The target is a GH-E family nuclease from Clostridium butyricum: MGKAGNKQLVNGPYIKNGKPNGRPAASGKKKLQFEKDVYNDNVDLDGILRDPNTGEVIEWKPGQPRREVVDFGHKSGYSYKEMFNKYKNGDITLNELKDFQTNPDNYRLETPSANRSHKFE

The starting binder is a minibinder of 89 residues: SKEEEFKEKVREIIKLLKEIKENKFALLKYYQEIKKYLIQAIKLNPEKAKIVYEIFKILKAYIVGIKPLGNMSKEDVEYLIKLAEKLLQ

In silico complex, binder last:
């Protein structure tokens, strides 16, 4: 018998009672490397990190505190909410959800105010 | 020579851009290597920095999502290749 269709997950990794429960994140050495990879994609040829929407210089280096300085914003078209719903529905695997959330290619660096604008869009 | 070294870096950029023309999502794989070559090219021939920066700015716009990478056409990549070919002249 073939595999049943995609049933919604109710409980499991990152899901409890059908709702988000935590989310994948890089930690330890992987967190620092993740920050470096995103930084390197966003820094200009002159070595200066700038907000890609406003041109504002961002005074931040990997490993430094981010609060009120810089946000790791998702690039257009992919949010955790959307990818979580795909995972819940069986459209992507657990490993695919983890890979999405920890893939530096899915992020850009921006000021907190610029990131808030994208989140509400 | 510096001129010959510069042209070798530009030829490497063109090689990678040709792969990106065939598969635009290869930009994600090759961007850091292209960026390295662009930096080296500026150091080797600062007089051509204007064209090098133009190539960089276009590629970065796709990398950081100011322009959606899915909208990058073969013609967009061909324009980049032609810019890089000007550096060989």
């Amino acid at each position: 018998m073939g595999k049943a269709g995609n049933k919604q997950l109710v409980n499991g990794p990152y899901i409890k009672n059908g709702k988000p429960n935590g989310r994948p994140a890089a930690s330890g050495k992987k967190k620092l490397q993740f920050e470096k990879d995103v930084y390197n994609d966003n820094v200009d040829l002159d070595g200066i990190l700038r907000d890609p929407n406003t041109g504002e210089v961002i005074e931040w280096k990997p490993g430094q505190p981010r609060r009120e300085v810089v946000d790791f914003g998702h690039k257009s078209g992919y949010s955790y909410k959307e990818m979580f719903n795909k995972y819940k529905n069986g459209d992507i695997t657990l490993n695919e959800l983890k890979d999405f959330q920890t893939n530096p290619d899915n992020y850009r660096l921006e000021t907190p105010s610029a990131n808030r604008s994208h989140k509400f869009e | 020579s510096k001129e010959e070294e510069f042209k070798e870096k530009v030829r490497e950029i063109i090689k990678l851009l040709k792969e990106i023309k065939e598969n635009k999502f290869a930009l994600l794989k090759y961007y850091q290597e292209i960026k390295k070559y662009l930096i080296q090219a500026i150091k080797l021939n600062p007089e051509k920095a204007k064209i090098v920066y133009e190539i960089f700015k276009i590629l970065k716009a796709y990398i950081v999502g100011i322009k959606p990478l899915g909208n990058m056409s073969k013609e967009d990549v061909e324009y980049l290749i032609k810019l890089a070919e000007k550096l060989l002249q």

The site centres on a stretch of the target that leaves a helix at Asn40, Asp41 and Asn42 and continues as a loop through Val43, Asp44, Leu45 and Asp46. The target's Arg50, Pro52, Asn53, Lys75, Asp105 and Arg108 lie around it, so the surface mixes acidic and basic groups with nonpolar patches. The binder meets it with its second and third helices and the loop that follows them.

All structures and binding effects here are computational predictions, with no experimental measurement behind them. Each trial makes a mutation in the reference, the best design up to that point, which at first is the starting binder.

## Trial 1: Ile63Arg

Consider Ile63Arg, in the binder's third helix, where the isoleucine rests against the target's Asp41 and hydrogen-bonds through its backbone to Lys75. The mutation is predicted to leave binding about where it was, so the reference stands.

The arginine keeps that backbone bond and forms salt bridges with the target's Asp41 and Asp105, while the binder's Gly65 and Ile66 pick up contacts with Arg108. The new charge also sits close to the target's Lys75, and that repulsion may offset the gains.

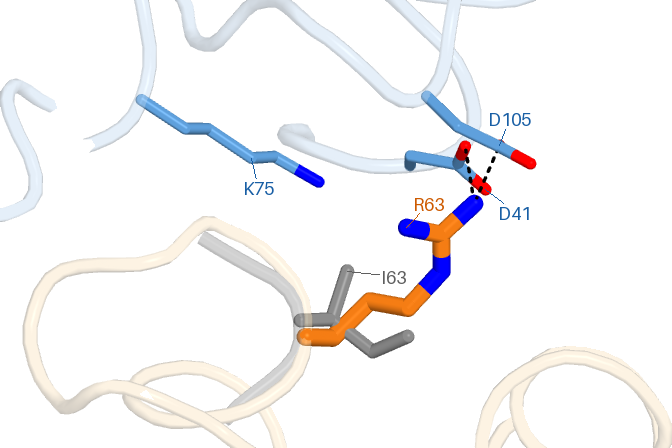
Ile63Arg beside the target's Asp41, Lys75 and Asp105, with the old side chain gray, the new one orange and target residues blue. These views use one predicted model apiece and draw its polar contacts as dashes; the text follows the consensus of the predictions, so the two can differ.

## Trial 2: Val64Asn

Val64, in the third helix, lies against the target's Asn42 and Pro52. The Val64Asn variant is predicted to bind far less tightly than the reference and is dropped.

The complex can no longer be modelled reliably, so there are no new contacts to interpret. Asparagine is close to valine in size but polar, and a proline ring offers its amide no hydrogen-bonding partner. The likely loss is a nonpolar contact.

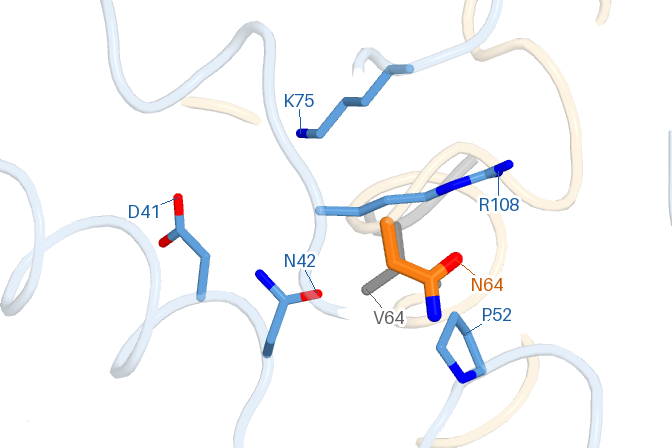
Val64Asn with the target's Asp41, Asn42, Pro52, Lys75 and Arg108.

## Trial 3: Lys60Ile

Lys60Ile removes a third-helix lysine that forms a salt bridge with the target's Asp44, leans on Asn42 and hydrogen-bonds to that residue's backbone. The predicted effect on binding is strongly negative, and lysine stays.

No dependable binding arrangement emerges. A short, branched hydrocarbon can supply neither the charge nor the hydrogen bond, and it probably leaves the target's polar groups poorly satisfied.

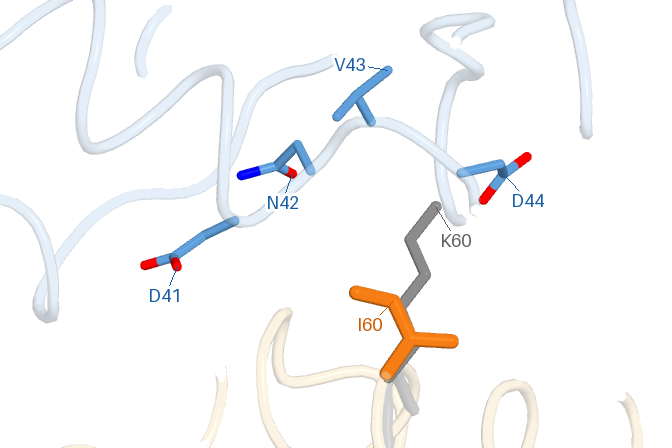
Lys60Ile, laid onto the earlier design's pose, with the target's Asp41, Asn42, Val43 and Asp44.

## Trial 4: Gly65Ile

Take Gly65Ile, in the loop after the third helix, where the glycine only grazes the target's Arg108. This is predicted to worsen binding greatly and is not kept.

The variant's placement on the target is uncertain, and so slight an original contact does not explain the loss. Glycines at helix ends often adopt backbone angles that branched residues tolerate badly, so the loop's shape may be what suffers.

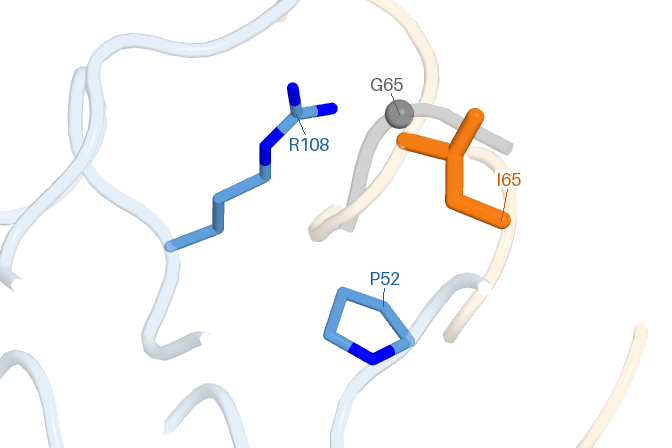
Gly65Ile near the target's Pro52 and Arg108.

## Trial 5: Val64Gly

Val64Gly strips away the binder side chain that meets the target's Asn42 and Pro52. This variant is expected to bind much more weakly than the reference, which is unchanged.

Again the complex is too uncertain to read. Glycine leaves nothing to cover the proline and may also loosen the end of the helix. Together with the asparagine result, this suggests that position 64 needs nonpolar bulk.

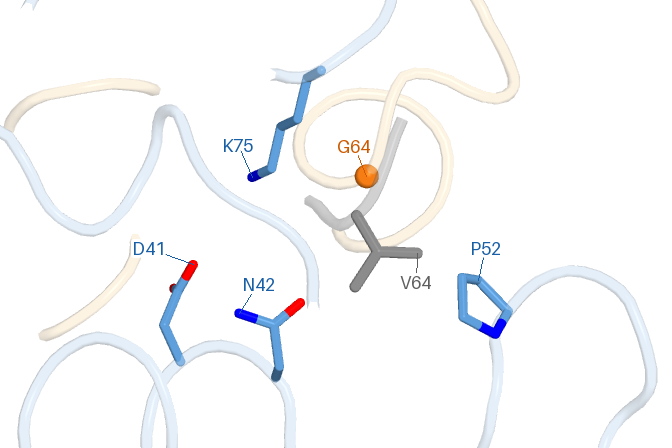
Val64Gly with the target's Asp41, Asn42, Pro52 and Lys75.

## Trial 6: Tyr31Arg

Tyr31Arg changes a second-helix residue whose ring lies against the target's Asp41. The computed effect on binding is positive, and the variant becomes the reference.

Arginine keeps that contact and adds salt bridges to both Asp41 and Asp105 of the target. The binder's Gly65 also gains a backbone hydrogen bond to Arg108. A positive group plausibly suits two carboxylates better than a neutral ring does. Arginine at position 63 reaches the same pair without benefit, so where the charge comes from seems to matter.

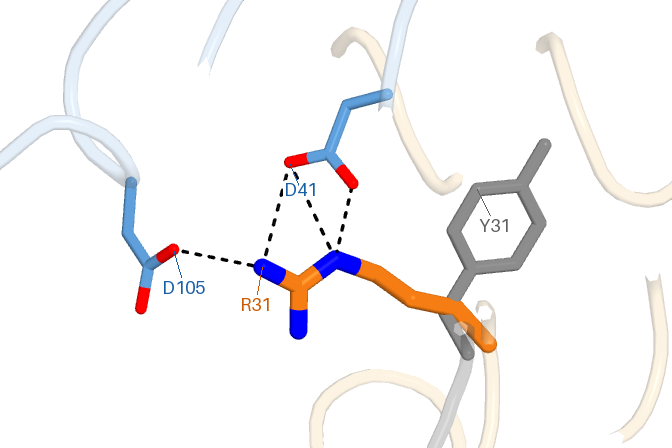
Tyr31Arg with the target's Asp41 and Asp105.

## Trial 7: Leu38Phe

Now consider Leu38Phe, at a second-helix leucine that touches the target's Leu45. It is predicted to weaken binding, so leucine is retained.

Phenylalanine still reaches Leu45, but the binder's Phe56, Ile63 and Val64 lose their contacts with the target's Asp44, Asp41 and Asn42, respectively. All of these binder residues are on the third helix, suggesting that the larger ring nudges that helix out of position.

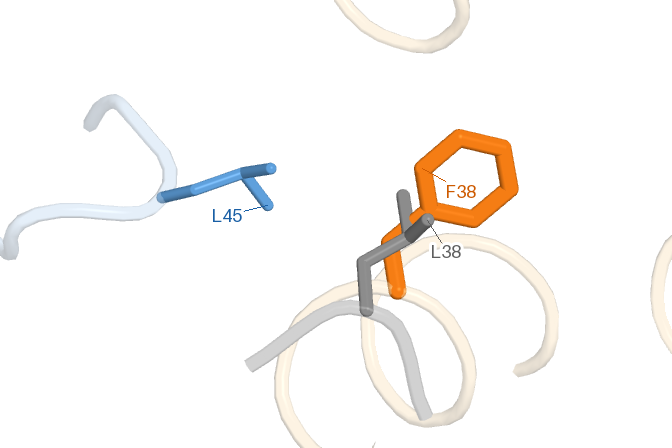
Leu38Phe next to the target's Leu45.

## Trial 8: Lys60Ile

Lys60Ile comes up again, now in a binder carrying Arg31, and removes the same links to the target's Asn42 and Asp44. The variant is predicted to bind far less tightly than the reference and is discarded.

It yields no trustworthy model of the complex. The salt bridges at position 31 apparently cannot stand in for what the lysine does.

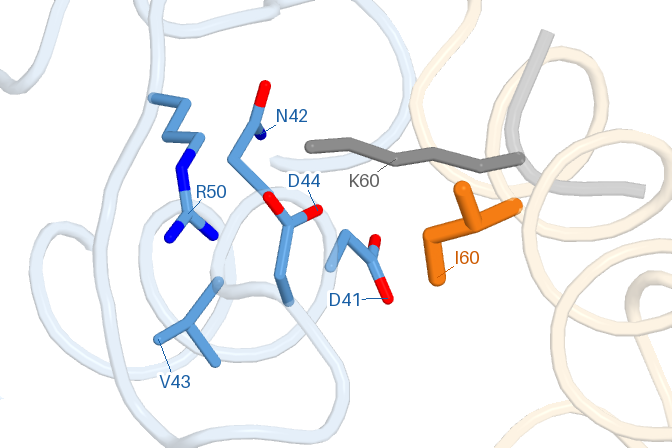
Lys60Ile, laid onto the earlier design's pose, with the target's Asp41, Asn42, Val43, Asp44 and Arg50.

## Trial 9: Ile63His

Ile63His replaces the binder isoleucine that contacts the target's Asp41 and bonds through its backbone to Lys75. The predicted effect on binding is neutral, and isoleucine remains.

Histidine preserves the Lys75 bond and adds a hydrogen bond to the backbone of Asp41. Meanwhile the binder's Gln32 loses its hydrogen bond to Asp41, and Lys60 and Val64 no longer nestle against the target's Asn42. This looks like an even trade, at a position whose backbone bond survives each side chain tried.

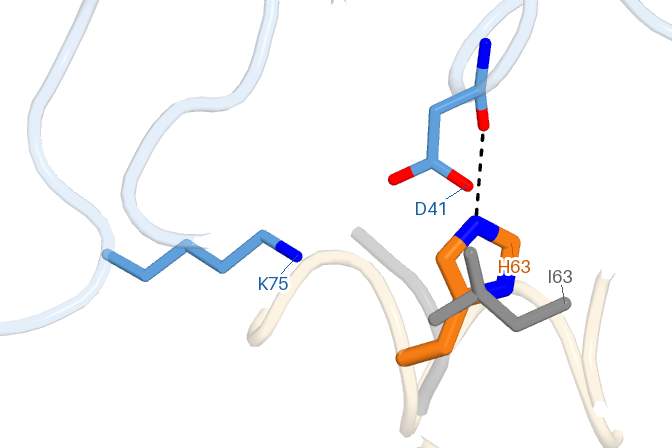
Ile63His with the target's Asp41 and Lys75.

## Trial 10: Val52Ile

Next is Val52Ile, at a third-helix valine of the binder that just brushes the target's Leu45. It is expected to make little difference to binding and is not carried forward.

Isoleucine makes the same marginal contact. The position is probably too far from the target for one more carbon to matter.

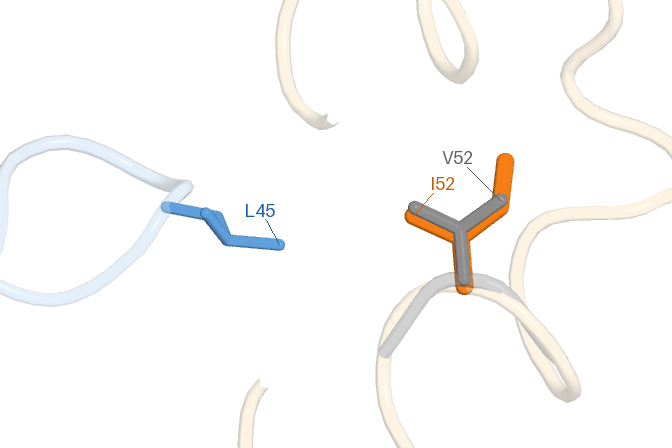
Val52Ile near the target's Leu45.

## Trial 11: Tyr53Trp

The binder's Tyr53, in the third helix, sits against the target's Leu45. The Tyr53Trp variant is predicted to bind more tightly than the reference and takes its place, with Arg31 retained.

Tryptophan spans the target's Asp44, Leu45 and Asp46, although the binder's Lys35 gives up its contact with Leu45. The broader ring system presumably covers more of this loop while keeping an aromatic surface against the leucine.

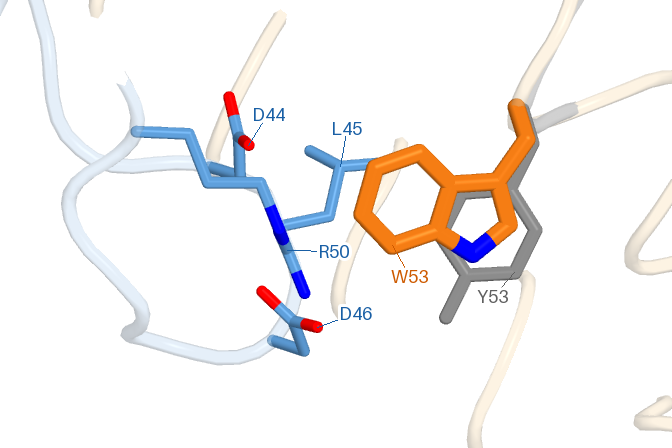
Tyr53Trp with the target's Asp44, Leu45, Asp46 and Arg50.

## Trial 12: Arg31Glu

Arg31Glu reverses the charge of the binder residue that bridges the target's Asp41 and Asp105. Its computed effect on binding is severely negative, so arginine stays.

The variant finds no convincing position on the target. Glutamate would remove the salt bridges and face two carboxylates with a third. With arginine ahead of tyrosine and glutamate far behind, charge is the simplest explanation for this position.

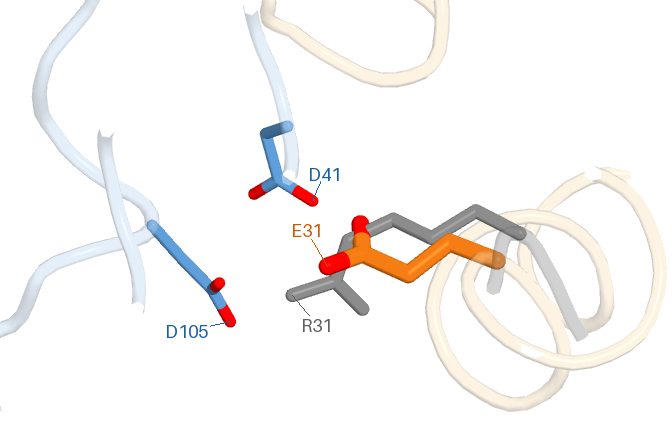
Arg31Glu, laid onto the earlier design's pose, with the target's Asp41 and Asp105.

## Trial 13: Lys60Arg

Consider Lys60Arg, at the binder lysine that pairs with the target's Asp44 and both touches and hydrogen-bonds to Asn42. It is predicted to worsen binding and is set aside.

Arginine keeps the salt bridge but loses both interactions with Asn42. Positive charge thus seems to be only part of the requirement: lysine's compact tip probably fits here in a way that the broad guanidinium group cannot.

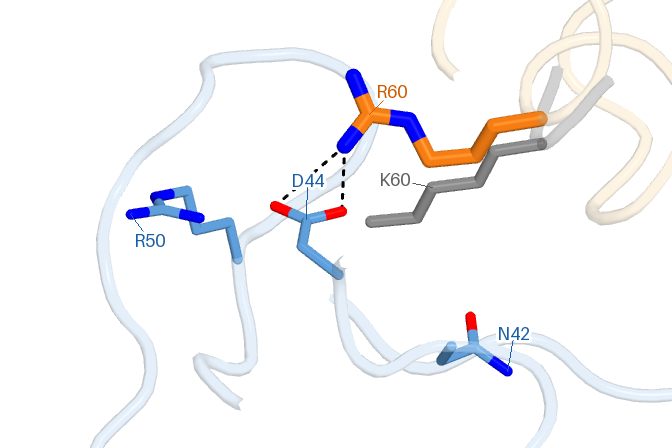
Lys60Arg with the target's Asn42, Asp44 and Arg50.

## Trial 14: Leu38Ile

Leu38Ile puts an isomer in place of the binder leucine facing the target's Leu45. The variant is predicted to bind much less tightly than the reference and goes no further.

The Leu45 contact survives, and the binder's Ile66 gains one with the target's Asn53. However, the binder's Gln32 lets go of Asn40, and Lys35 no longer lies against Val43. Branching next to the backbone may shift the second helix. As with phenylalanine, the losses appear at other residues, which suggests that leucine's shape helps seat the whole binding face.

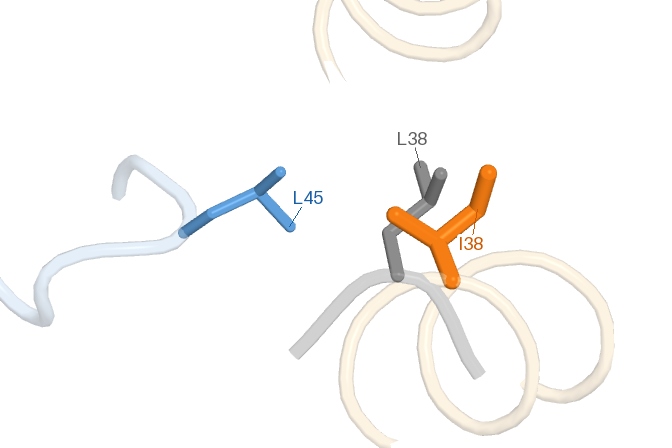
Leu38Ile next to the target's Leu45.

## Trial 15: Phe56Met

Phe56Met alters a third-helix residue whose ring lies across the target's Asp44 and Leu45. The predicted effect on binding is strongly negative, and phenylalanine is kept.

The modelled complex is unreliable. Methionine is nonpolar too, so hydrophobicity alone seems insufficient; its flexible chain probably cannot reproduce the flat, rigid surface of the ring.

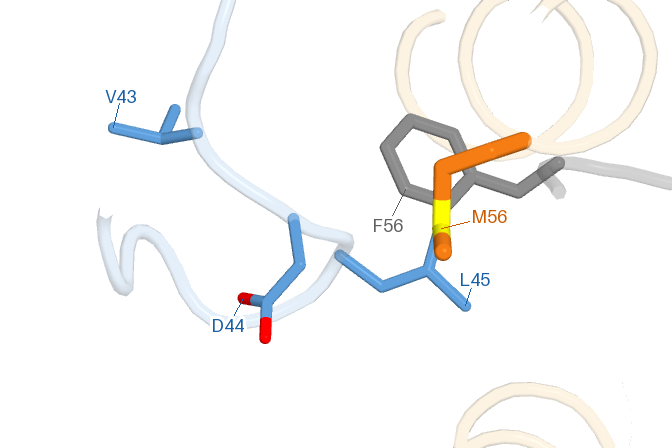
Phe56Met with the target's Val43, Asp44 and Leu45.

## Trial 16: Phe56Arg

Take Phe56Arg, which exchanges the same binder ring, over the target's Asp44 and Leu45, for a charged side chain. This is expected to weaken binding sharply, and the reference holds.

There is no well-defined complex to inspect. Arginine could in principle pair with Asp44, but it would also bring a charge up against Leu45. Both substitutions here point to a need for the aromatic ring.

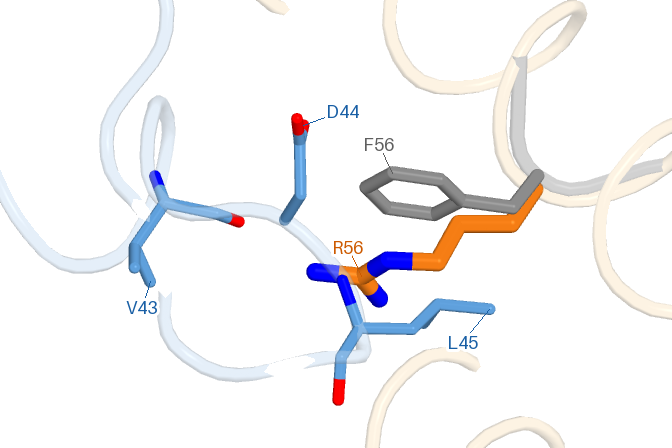
Phe56Arg, laid onto the earlier design's pose, with the target's Val43, Asp44 and Leu45.

## Trial 17: Val64Met

Val64Met lengthens the binder side chain that contacts the target's Asn42 and Pro52. The variant is predicted to bind more tightly than the reference and succeeds it, carrying Arg31 and Trp53 along.

Methionine keeps both contacts, extends to the target's Lys75 and Arg108, and hydrogen-bonds to Arg108 through its backbone. The binder's Lys60 now touches Pro52 as well. There are costs: the binder's Gln32 loses its hold on Asn40, and Arg31 sits less snugly against Asp41 and closer to the like charge of Lys75. The added nonpolar reach probably outweighs these, consistent with the poor showing of asparagine and glycine here.

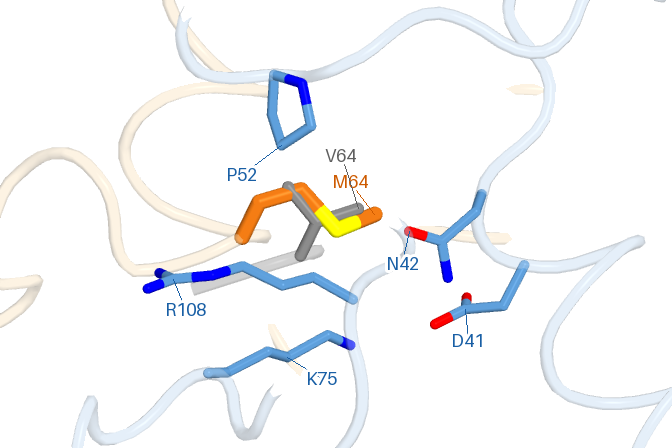
Val64Met with the target's Asp41, Asn42, Pro52, Lys75 and Arg108.

## Trial 18: Ile39Val

Ile39Val shortens a second-helix side chain that meets the target's Leu45. Its computed effect on binding is neutral, so the reference keeps isoleucine.

Valine still touches Leu45, suggesting that the missing carbon contributes little.

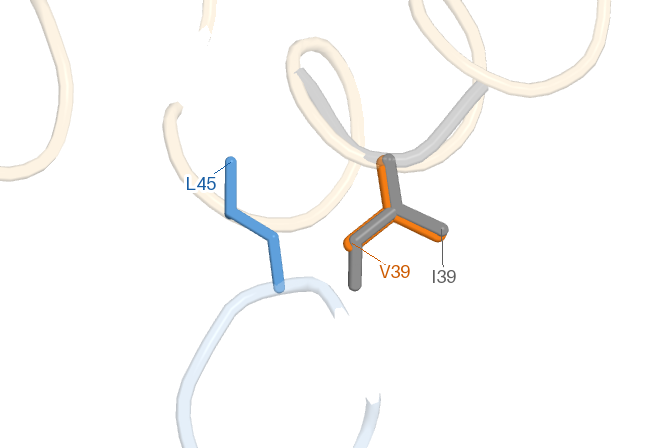
Ile39Val next to the target's Leu45.

## Trial 19: Lys35Ala

Consider Lys35Ala, in the second helix, where the lysine runs along the target's Val43 and hydrogen-bonds to the backbone of Asn40 and Val43. It is predicted to worsen binding greatly and is not adopted.

The binder's position on the target becomes uncertain. Alanine has neither the reach nor the amino group to serve those backbone carbonyls, so the mutation probably removes an anchor where the target's helix gives way to its loop.

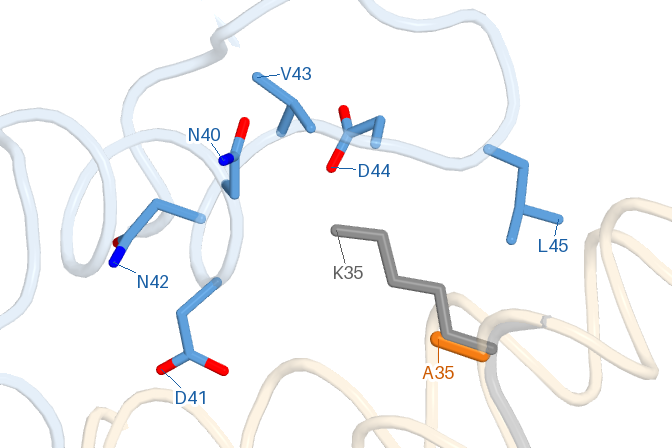
Lys35Ala, laid onto the earlier design's pose, with the target's Asn40, Asp41, Asn42, Val43, Asp44 and Leu45.

## What the target favors

The best design is Tyr31Arg/Tyr53Trp/Val64Met, which has a confidently modelled interface and is predicted to bind far better than the starting binder: SKEEEFKEKVREIIKLLKEIKENKFALLKYRQEIKKYLIQAIKLNPEKAKIVWEIFKILKAYIMGIKPLGNMSKEDVEYLIKLAEKLLQ

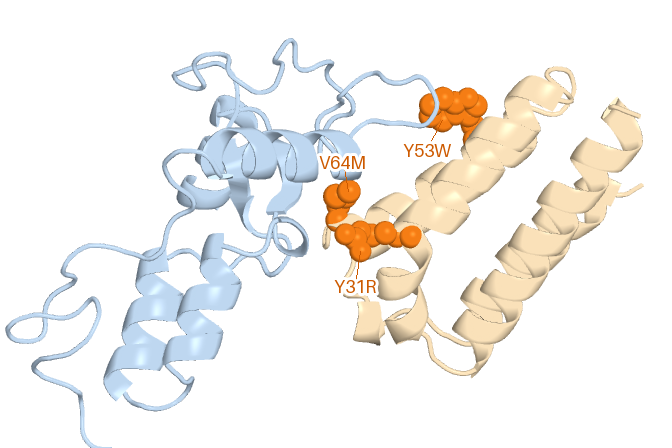
The whole final complex, with the target pale blue, the binder pale orange and the side chains that differ from the start as orange spheres.

The predictions favor well-placed positive charges on the binder: arginine at position 31 for the target's Asp41 and Asp105, lysine at 35 for the backbone of Asn40 and Val43, and lysine at 60 for Asp44. They argue against an acid at 31, trimming 35 to alanine, or using isoleucine or even arginine at 60.

Around the target's Leu45, they favor a closely fitted nonpolar cluster, with the binder's Leu38, Ile39 and Ile42 on one helix and Trp53 and Phe56 on the other. Position 38 prefers leucine to phenylalanine or isoleucine, 53 benefits from the larger ring, and 56 does badly without its ring. Positions 39, 52 and 63 tolerate the changes tried but gain nothing from them.

Over the target's Pro52 and Arg108, the predictions favor a long nonpolar side chain such as methionine at binder position 64, followed by glycine at 65. The changes to avoid there are a small polar residue or glycine at 64 and branched bulk at 65.